A nanobody against the pyrimidine/purine nucleoside phosphorylase of Aliivibrio fischeri

How do you grip a surface built mostly of beta strands, where aromatic rings, acidic side chains and bare backbone lie side by side? Covering the nonpolar parts releases water, but every polar group buried along the way needs a new partner. That is the problem posed by our site on the pyrimidine/purine nucleoside phosphorylase of Aliivibrio fischeri. All the structures and outcomes here are computed predictions rather than measurements.

Here is the target: MLTVNSYFEDKVKSIGFEQNSNAISVGVMLPGNYTFGTAAAEKMSVITGALTIKRSTDADWVTFSSGEDFSVEGNSSFEVKVEIETAYLCEYL

And here is the starting binder, a nanobody of 115 residues: QLQLVESGGGLVQAGGSMRLSCAASRNVILTHLGWHRQAPGKQRELVAKIIIAIPTYADSVKGRFTISRDNTKNTVYLQMNSLKVEDTAVYYCAAFSRDAFQIYWGQGTQVTVSS

Folding the sequences together gives this model.
């Protein structure tokens, strides 16, 4: 089953799927500033582009580029600054 | 605006079965859907959630309850088998919206399990 999601008036889109009993989504963010909430904990991986983020526990903004990943706690939020079109993978833990 | 409407609650004998349904608006496909419950004098607790297609259950309901979804009907279900008196509660459908950073709740449906 594929689930297509759109956020922030089509500026962020993702496709969710199950793989080996894991919930996963792959998506693209257009340039912009976003705030995302989390219910489950998440591992975010940057495929191409960069995400500059700030989680509730971060002291300052951190940039993650292609090939890098970061984690966000469940029941939390993180802010994202996107300067160029960026593709990502999200694993729900 | 997302709206969630529960149905299927009522009175059932212990050991019985009941299925709850929660209809959501057609224009929303949400990654995170779930069922919570609140017994009198207790805090609201998670019963079951489904992330995409992966279900997770509270320990107290494992093996007895099944969450499922039908995206063609924008509906999430909770099949409750082998019901116990302690399952008596108001059951709430929930959907989490990442970009609105909020949980949408239904109005709740009462489930009463009599001995």
């Amino acid at each position: 089953m594929l689930t297509v999601n759109s956020y922030f008036e089509d500026k962020v889109k993702s496709i969710g799927f199950e793989q080996n009993s894991n919930a996963i989504s792959v998506g693209v963010m257009l340039p912009g500033n976003y705030t995302f909430g989390t219910a489950a904990a998440e591992k975010m991986s940057v495929i191409t582009g960069a995400l500059t983020i700030k989680r509730s526990t971060d002291a300052d903004w951190v940039t993650f580029s292609s090939g890098e990943d970061f984690s966000v706690e469940g029941n939390s939020s993180f802010e994202v600054k996107v300067e160029i079109e960026t593709a990502y993978l999200c694993e729900y833990l | 605006q997302l709206q969630l409407v529960e149905s299927g609650g009522g009175l059932v004998q212990a050991g019985g079965s009941m299925r709850l349904s929660c209809a959501a608006s057609r224009n929303v496909i949400l990654t995170h859907l779930g069922w919570h419950r609140q017994a009198p004098g207790k805090q609201r607790e998670l019963v079951a959630k489904i992330i995409i297609a992966i279900p997770t259950y509270a320990d107290s309901v494992k093996g007895r309850f099944t969450i499922s979804r039908d995206n063609t009907k924008n509906t999430v279900y909770l099949q409750m088998n082998s019901l116990k008196v302690e399952d008596t509660a108001v059951y709430y459908c929930a959907a989490f919206s990442r970009d609105a950073f909020q949980i949408y709740w239904g109005q709740g449906t009462q489930v009463t399990v009599s001995s």

Numbering runs sequentially along each chain, with no antibody scheme. Residues belong to the binder unless I assign them to the target, and each candidate is built on the best design so far and compared with it.

We begin in CDR3 with R98V+D99L. R98 lies against target Y7 and F36, pairs backbone to backbone with target G37 and forms a salt bridge with target E42. D99 touches target Y7 and F8, hydrogen bonding to the latter's backbone. This variant is predicted to be a compromised binder, and we set it aside. It has no reliable pose, so we can only suspect that the lost polar contacts matter.

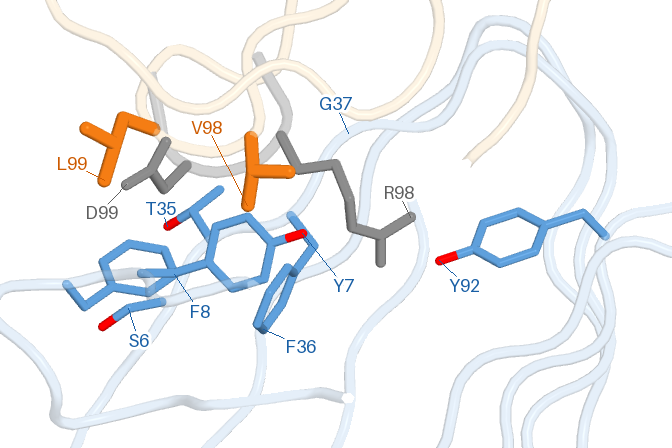
R98V+D99L near target Y7, F8 and G37, with old side chains gray, new ones orange and target residues blue. The close-ups each come from a single predicted structure, whose polar contacts are dashed; the text follows the consensus of the predictions, so the two can differ.

Next is I29P+T31S+I52Q+R98G. In CDR1, I29 touches target T3, while T31 hydrogen bonds to target N5 and rests on target Y92. In CDR2, I52 covers target G16, F17, A23, I24 and Y92, and R98 sits as before. The combination leaves the modelled hold looser, and it is dropped. Again the pose is uncertain, and no single substitution can take the blame.

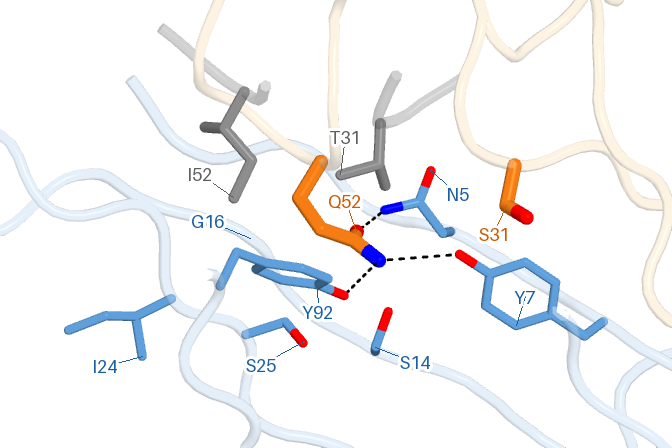
I52Q and T31S with target N5, G16, I24 and Y92.

F101S removes a CDR3 ring that lies on target G37 and S76. Predicted binding improves, and we carry it forward. The serine only grazes target G37, so perhaps the ring cost more in crowding than it returned in contact.

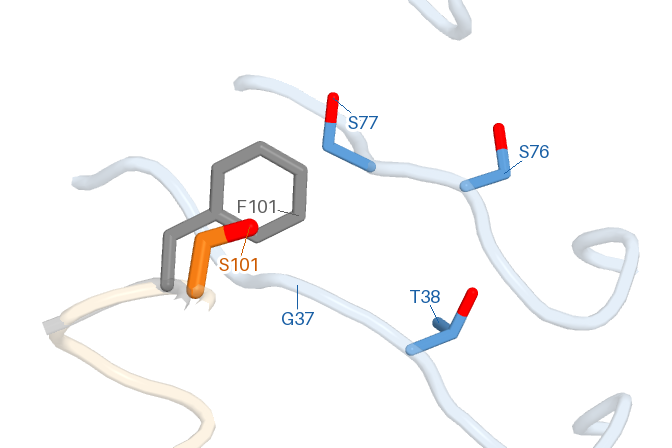
F101S beside target G37 and S76.

L30W enlarges a CDR1 residue that just brushes target N5. The computed affinity hardly moves, and leucine stays. Although S101 gains a hydrogen bond to the backbone of target G37, the tryptophan itself still only brushes target N5, suggesting that its bulk goes unused.

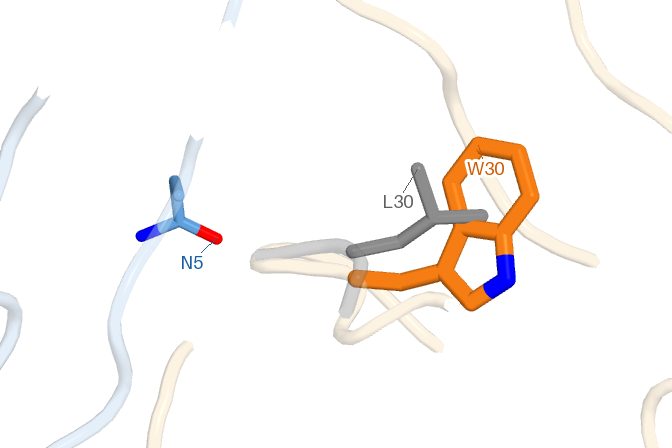
L30W beside target N5.

F96H changes the CDR3 ring spanning target G37, T38 and A39. It behaves as a weaker binder in the prediction, so we keep phenylalanine. Histidine covers the same residues, while contacts elsewhere shift both ways: R98 gains a hydrogen bond to target Y92, for instance, and T31 loses touch with that ring. A polar ring is probably more costly to bury here.

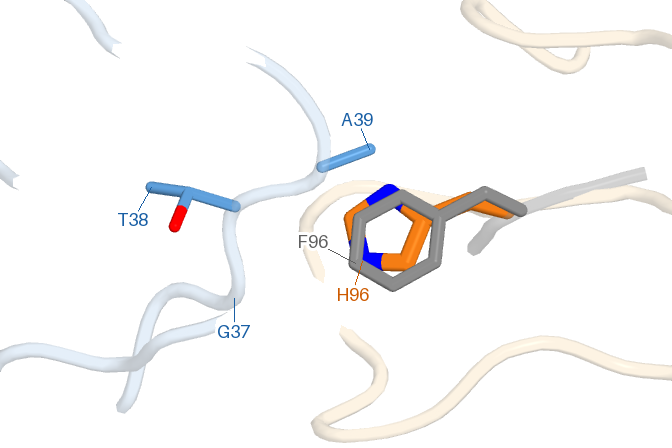
F96H over target G37, T38 and A39.

Now take L30F+I51F+I52V+A53Y. L30 and A53 skim target N5 and E18 respectively, I51 rests on target A23 and Y92, and I52 covers its patch around target G16. The expected hold is far looser, and none of this is kept. No dependable pose emerges. Reshaping three consecutive CDR2 residues may spoil the fit, but their effects cannot be separated.

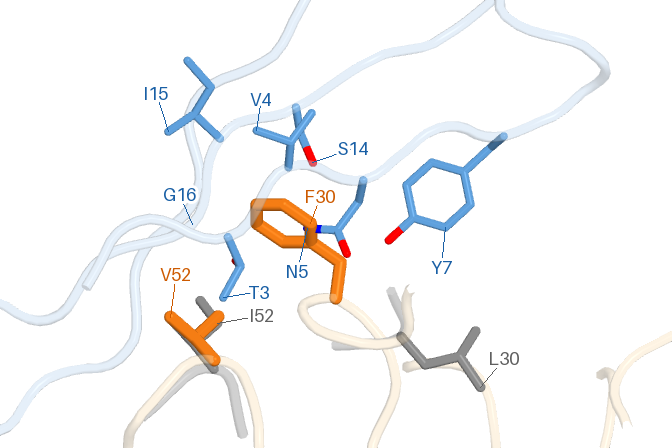
I52V and L30F, laid onto the earlier design's pose, near target T3, N5 and G16.

I51H+I52L alters just the two isoleucines that share target A23 and Y92. Predicted binding deteriorates sharply, and both isoleucines stay. With no trustworthy pose, one guess is that a polar ring at position 51 suits this nonpolar patch poorly.

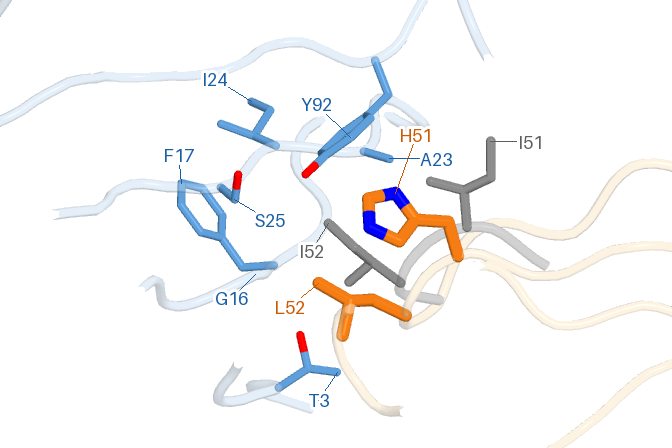
I51H+I52L, laid onto the earlier design's pose, near target G16, A23 and Y92.

T31V swaps a hydroxyl for a methyl. In the best design so far, T31 hydrogen bonds to target N5 and Y7 and touches target Y92. The computed affinity moves upward, and valine is adopted. It gives up those hydrogen bonds but stays on target Y92, while H32 gains contact with target A39 and S101 bonds to the backbone of target G37. Plausibly, the hydroxyl's bonds never repaid the cost of taking it out of water.

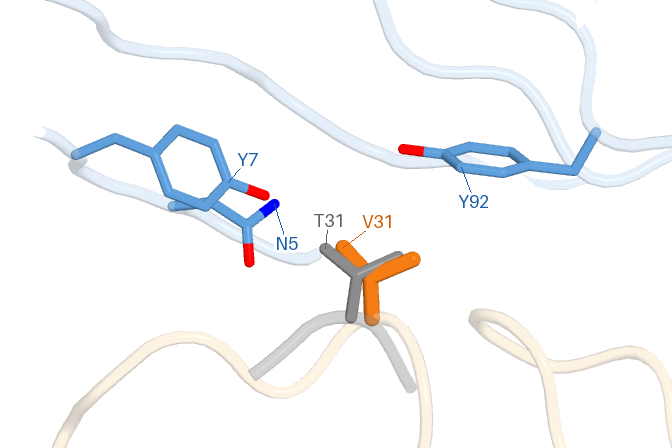
T31V among target N5, Y7 and Y92.

R98Y puts a ring in place of the arginine that engages target Y7, F36, G37 and E42. The variant is modelled as a severely compromised binder, and arginine stays. Tyrosine reaches all the same residues and keeps the backbone pairing, with a hydrogen bond replacing the salt bridge. Those contacts hardly explain so large a drop, though a rigid ring may fit this space badly.

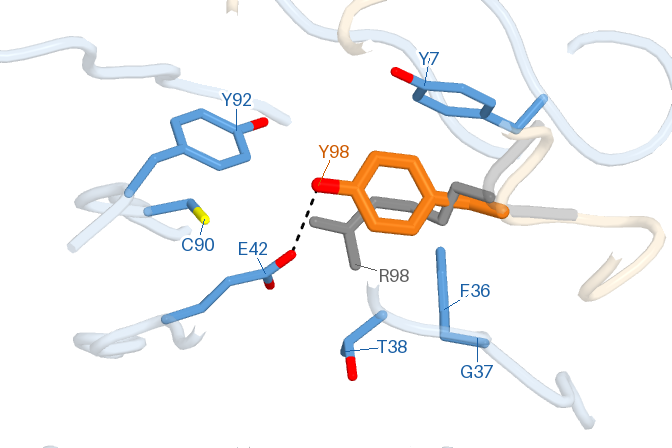
R98Y among target Y7, F36, G37 and E42.

R98K exchanges that same arginine, with its bridge to target E42, for another cation. The predicted hold is about as it was, so we stay with arginine. Lysine preserves the packing, backbone pairing and salt bridge, and adds a hydrogen bond to the backbone of target G37. One long, flexible chain apparently stands in for another.

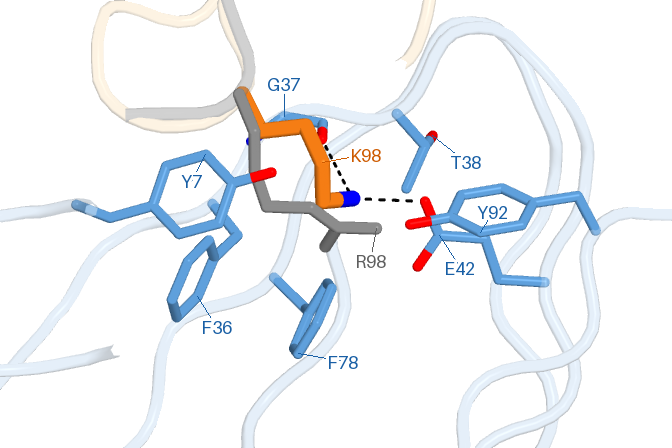
R98K among target Y7, F36, G37 and E42.

F96Y adds a hydroxyl to the ring lying over target G37, T38 and A39. Modelled binding deteriorates, and phenylalanine remains. Tyrosine keeps those contacts and even hydrogen bonds to the backbone of target T38. As with histidine, I would infer a price for burying a polar group.

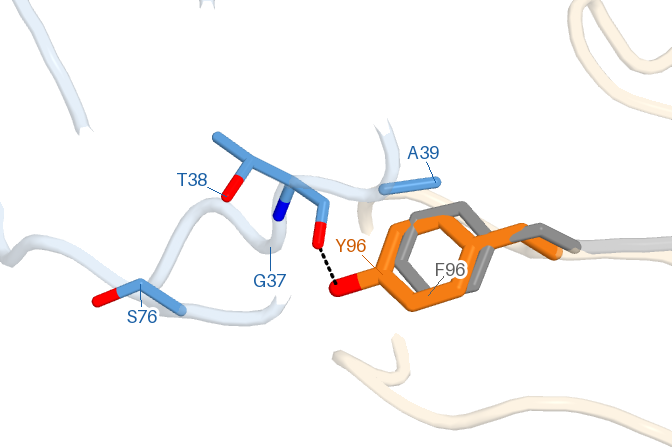
F96Y over target G37, T38 and A39.

I52V trims one carbon from the side chain covering target G16, F17, A23, I24 and Y92. The expected affinity moves downward, and we keep isoleucine. Valine no longer reaches target I24 or Y92, so it is probably too short to fill the space.

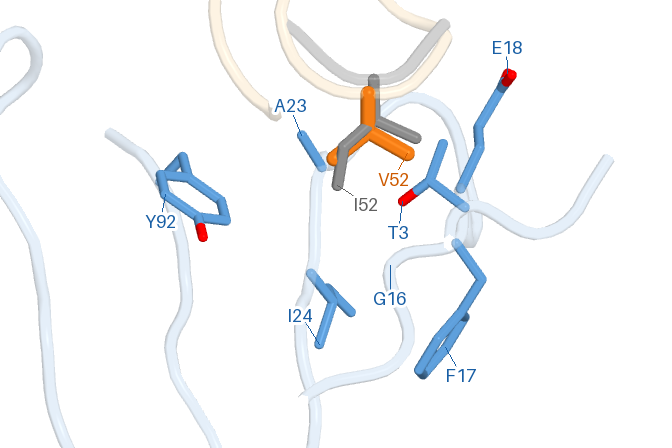
I52V with target G16, F17, A23, I24 and Y92.

I103W changes a CDR3 residue with no lasting contact on the target. This variant is predicted to be an improved binder, and it becomes the best design so far. The tryptophan lightly touches target A39, the I29 backbone gains a hydrogen bond to target N5, and A53 loses its packing against target E18. The benefit may come partly from a small change in how the binder sits.

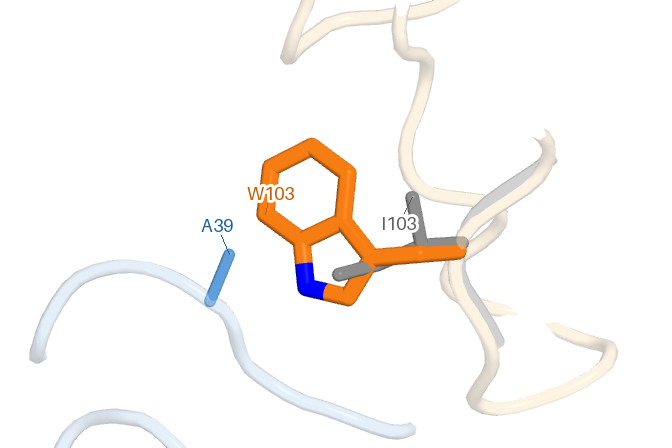
I103W beside target A39.

Consider I29T+I54L. I29 touches target T3 and has that backbone bond to target N5, while I54 in CDR2 lies along target E18, S21, N22 and A23. The pair leaves the computed hold essentially unchanged and is not retained. Threonine bonds instead to the backbone of target V4, and leucine keeps all but target E18. Either both positions are tolerant or the effects cancel.

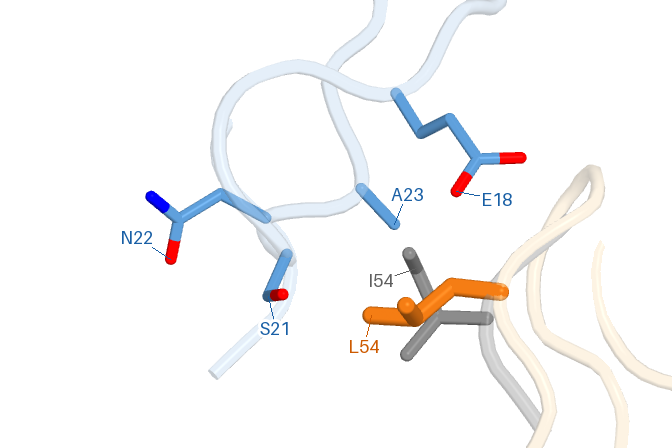
I54L along target E18, S21, N22 and A23.

I51F+F96Y alters the residue on target A23 and Y92 together with the ring on target G37 through A39. Predicted binding falls steeply, and we discard the pair. There is no credible pose to inspect. F96Y was unfavorable alone, and the larger drop suggests that a ring at position 51 adds trouble.

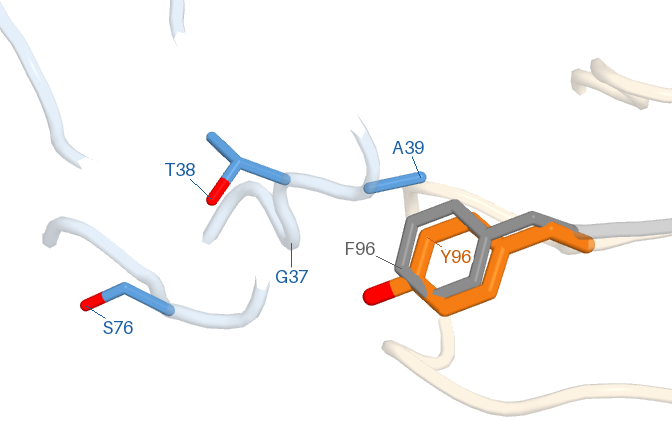
F96Y near target G37, T38 and A39.

L30F+R98M changes the leucine at the fringe of target N5 and the arginine bridging to target E42. The modelled affinity rises, and both go forward. Phenylalanine still only skims target N5. Methionine gives up the salt bridge and target F36, but lies against target Y7 and Y92 and keeps the backbone pairing, while I29 leaves target T3. Neither substitution can claim the credit alone, but a flexible chain at position 98 seems able to manage without a charge.

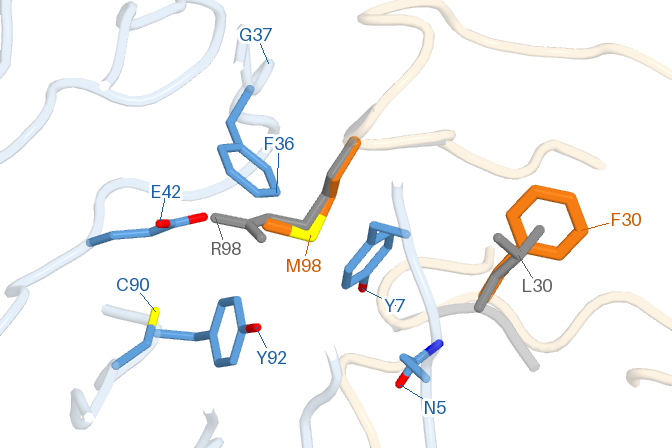
L30F+R98M with target N5, Y7, E42 and Y92.

Now comes I52L+M98R+D99E+S101G. Beforehand, I52 fills its patch between target G16 and Y92, M98 touches target Y7 and Y92, D99 touches target Y7 and F8, and S101 bonds to the backbone of target G37. The variant is computed to be a better binder, and we adopt all four. Leucine meets target T3, G16, A23 and Y92, arginine restores the salt bridge, glutamate bonds to the backbone of target F8, and glycine scarcely meets target G37. A53 also gains packing and a backbone hydrogen bond with target E18, while I54 leaves target N22. The added polar links may help, though no contribution is isolated.

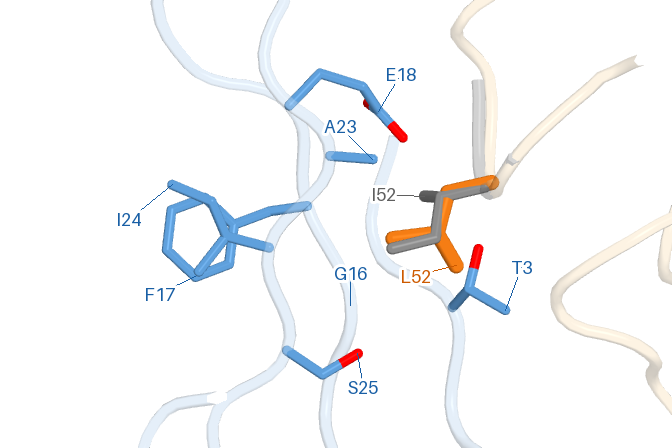
I52L with target T3, G16 and A23.

E99L replaces the glutamate that rests on target Y7 and F8 and bonds to the latter's backbone. The predicted hold loosens, so glutamate stays. Leucine touches both residues but cannot make the hydrogen bond, and R98 loses its packing on target F36 and Y92. The carboxylate probably helps position this stretch of CDR3.

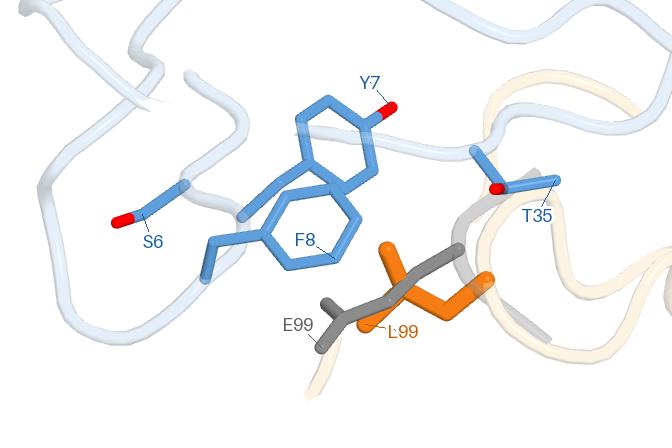
E99L beside target Y7 and F8.

The best design overall therefore carries L30F+T31V+I52L+D99E+F101G+I103W. It is predicted to bind far better than the start, with a confidently modelled interface.

Its sequence is: QLQLVESGGGLVQAGGSMRLSCAASRNVIFVHLGWHRQAPGKQRELVAKIILAIPTYADSVKGRFTISRDNTKNTVYLQMNSLKVEDTAVYYCAAFSREAGQWYWGQGTQVTVSS

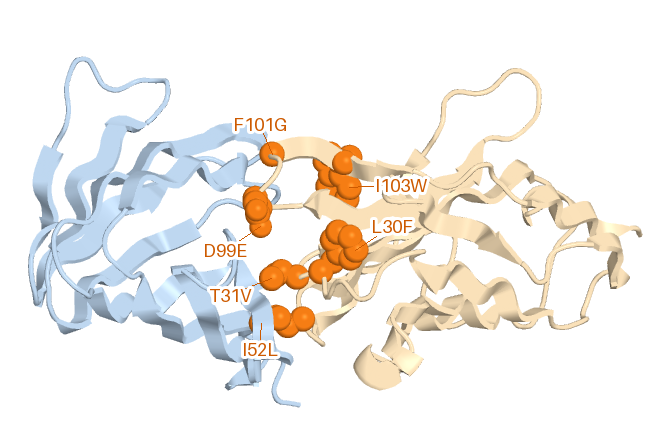
The final complex, with the target pale blue, the binder pale orange and side chains that differ from the start as orange spheres.

So what does this target want? Around target Y92 and A23, the predictions favor aliphatic side chains: valine at binder position 31, isoleucine at 51, and isoleucine or leucine at 52. Over target G37 through A39 they favor plain phenylalanine at 96, with a small residue at 101 and tryptophan at 103. Position 98 does best with a long, flexible side chain, its backbone paired with target G37, and 99 with an acid that can reach the backbone of target F8. Positions 29, 30 and 54 appear more forgiving.

The predictions argue against polar rings at 96, tyrosine at 98, a shorter chain at 52 and leucine at 99. Rings at 51 also look risky, though they appear only in combinations. And an extra hydrogen bond is no guarantee of better predicted binding here, since the side chain that makes it must also suit the surface it covers.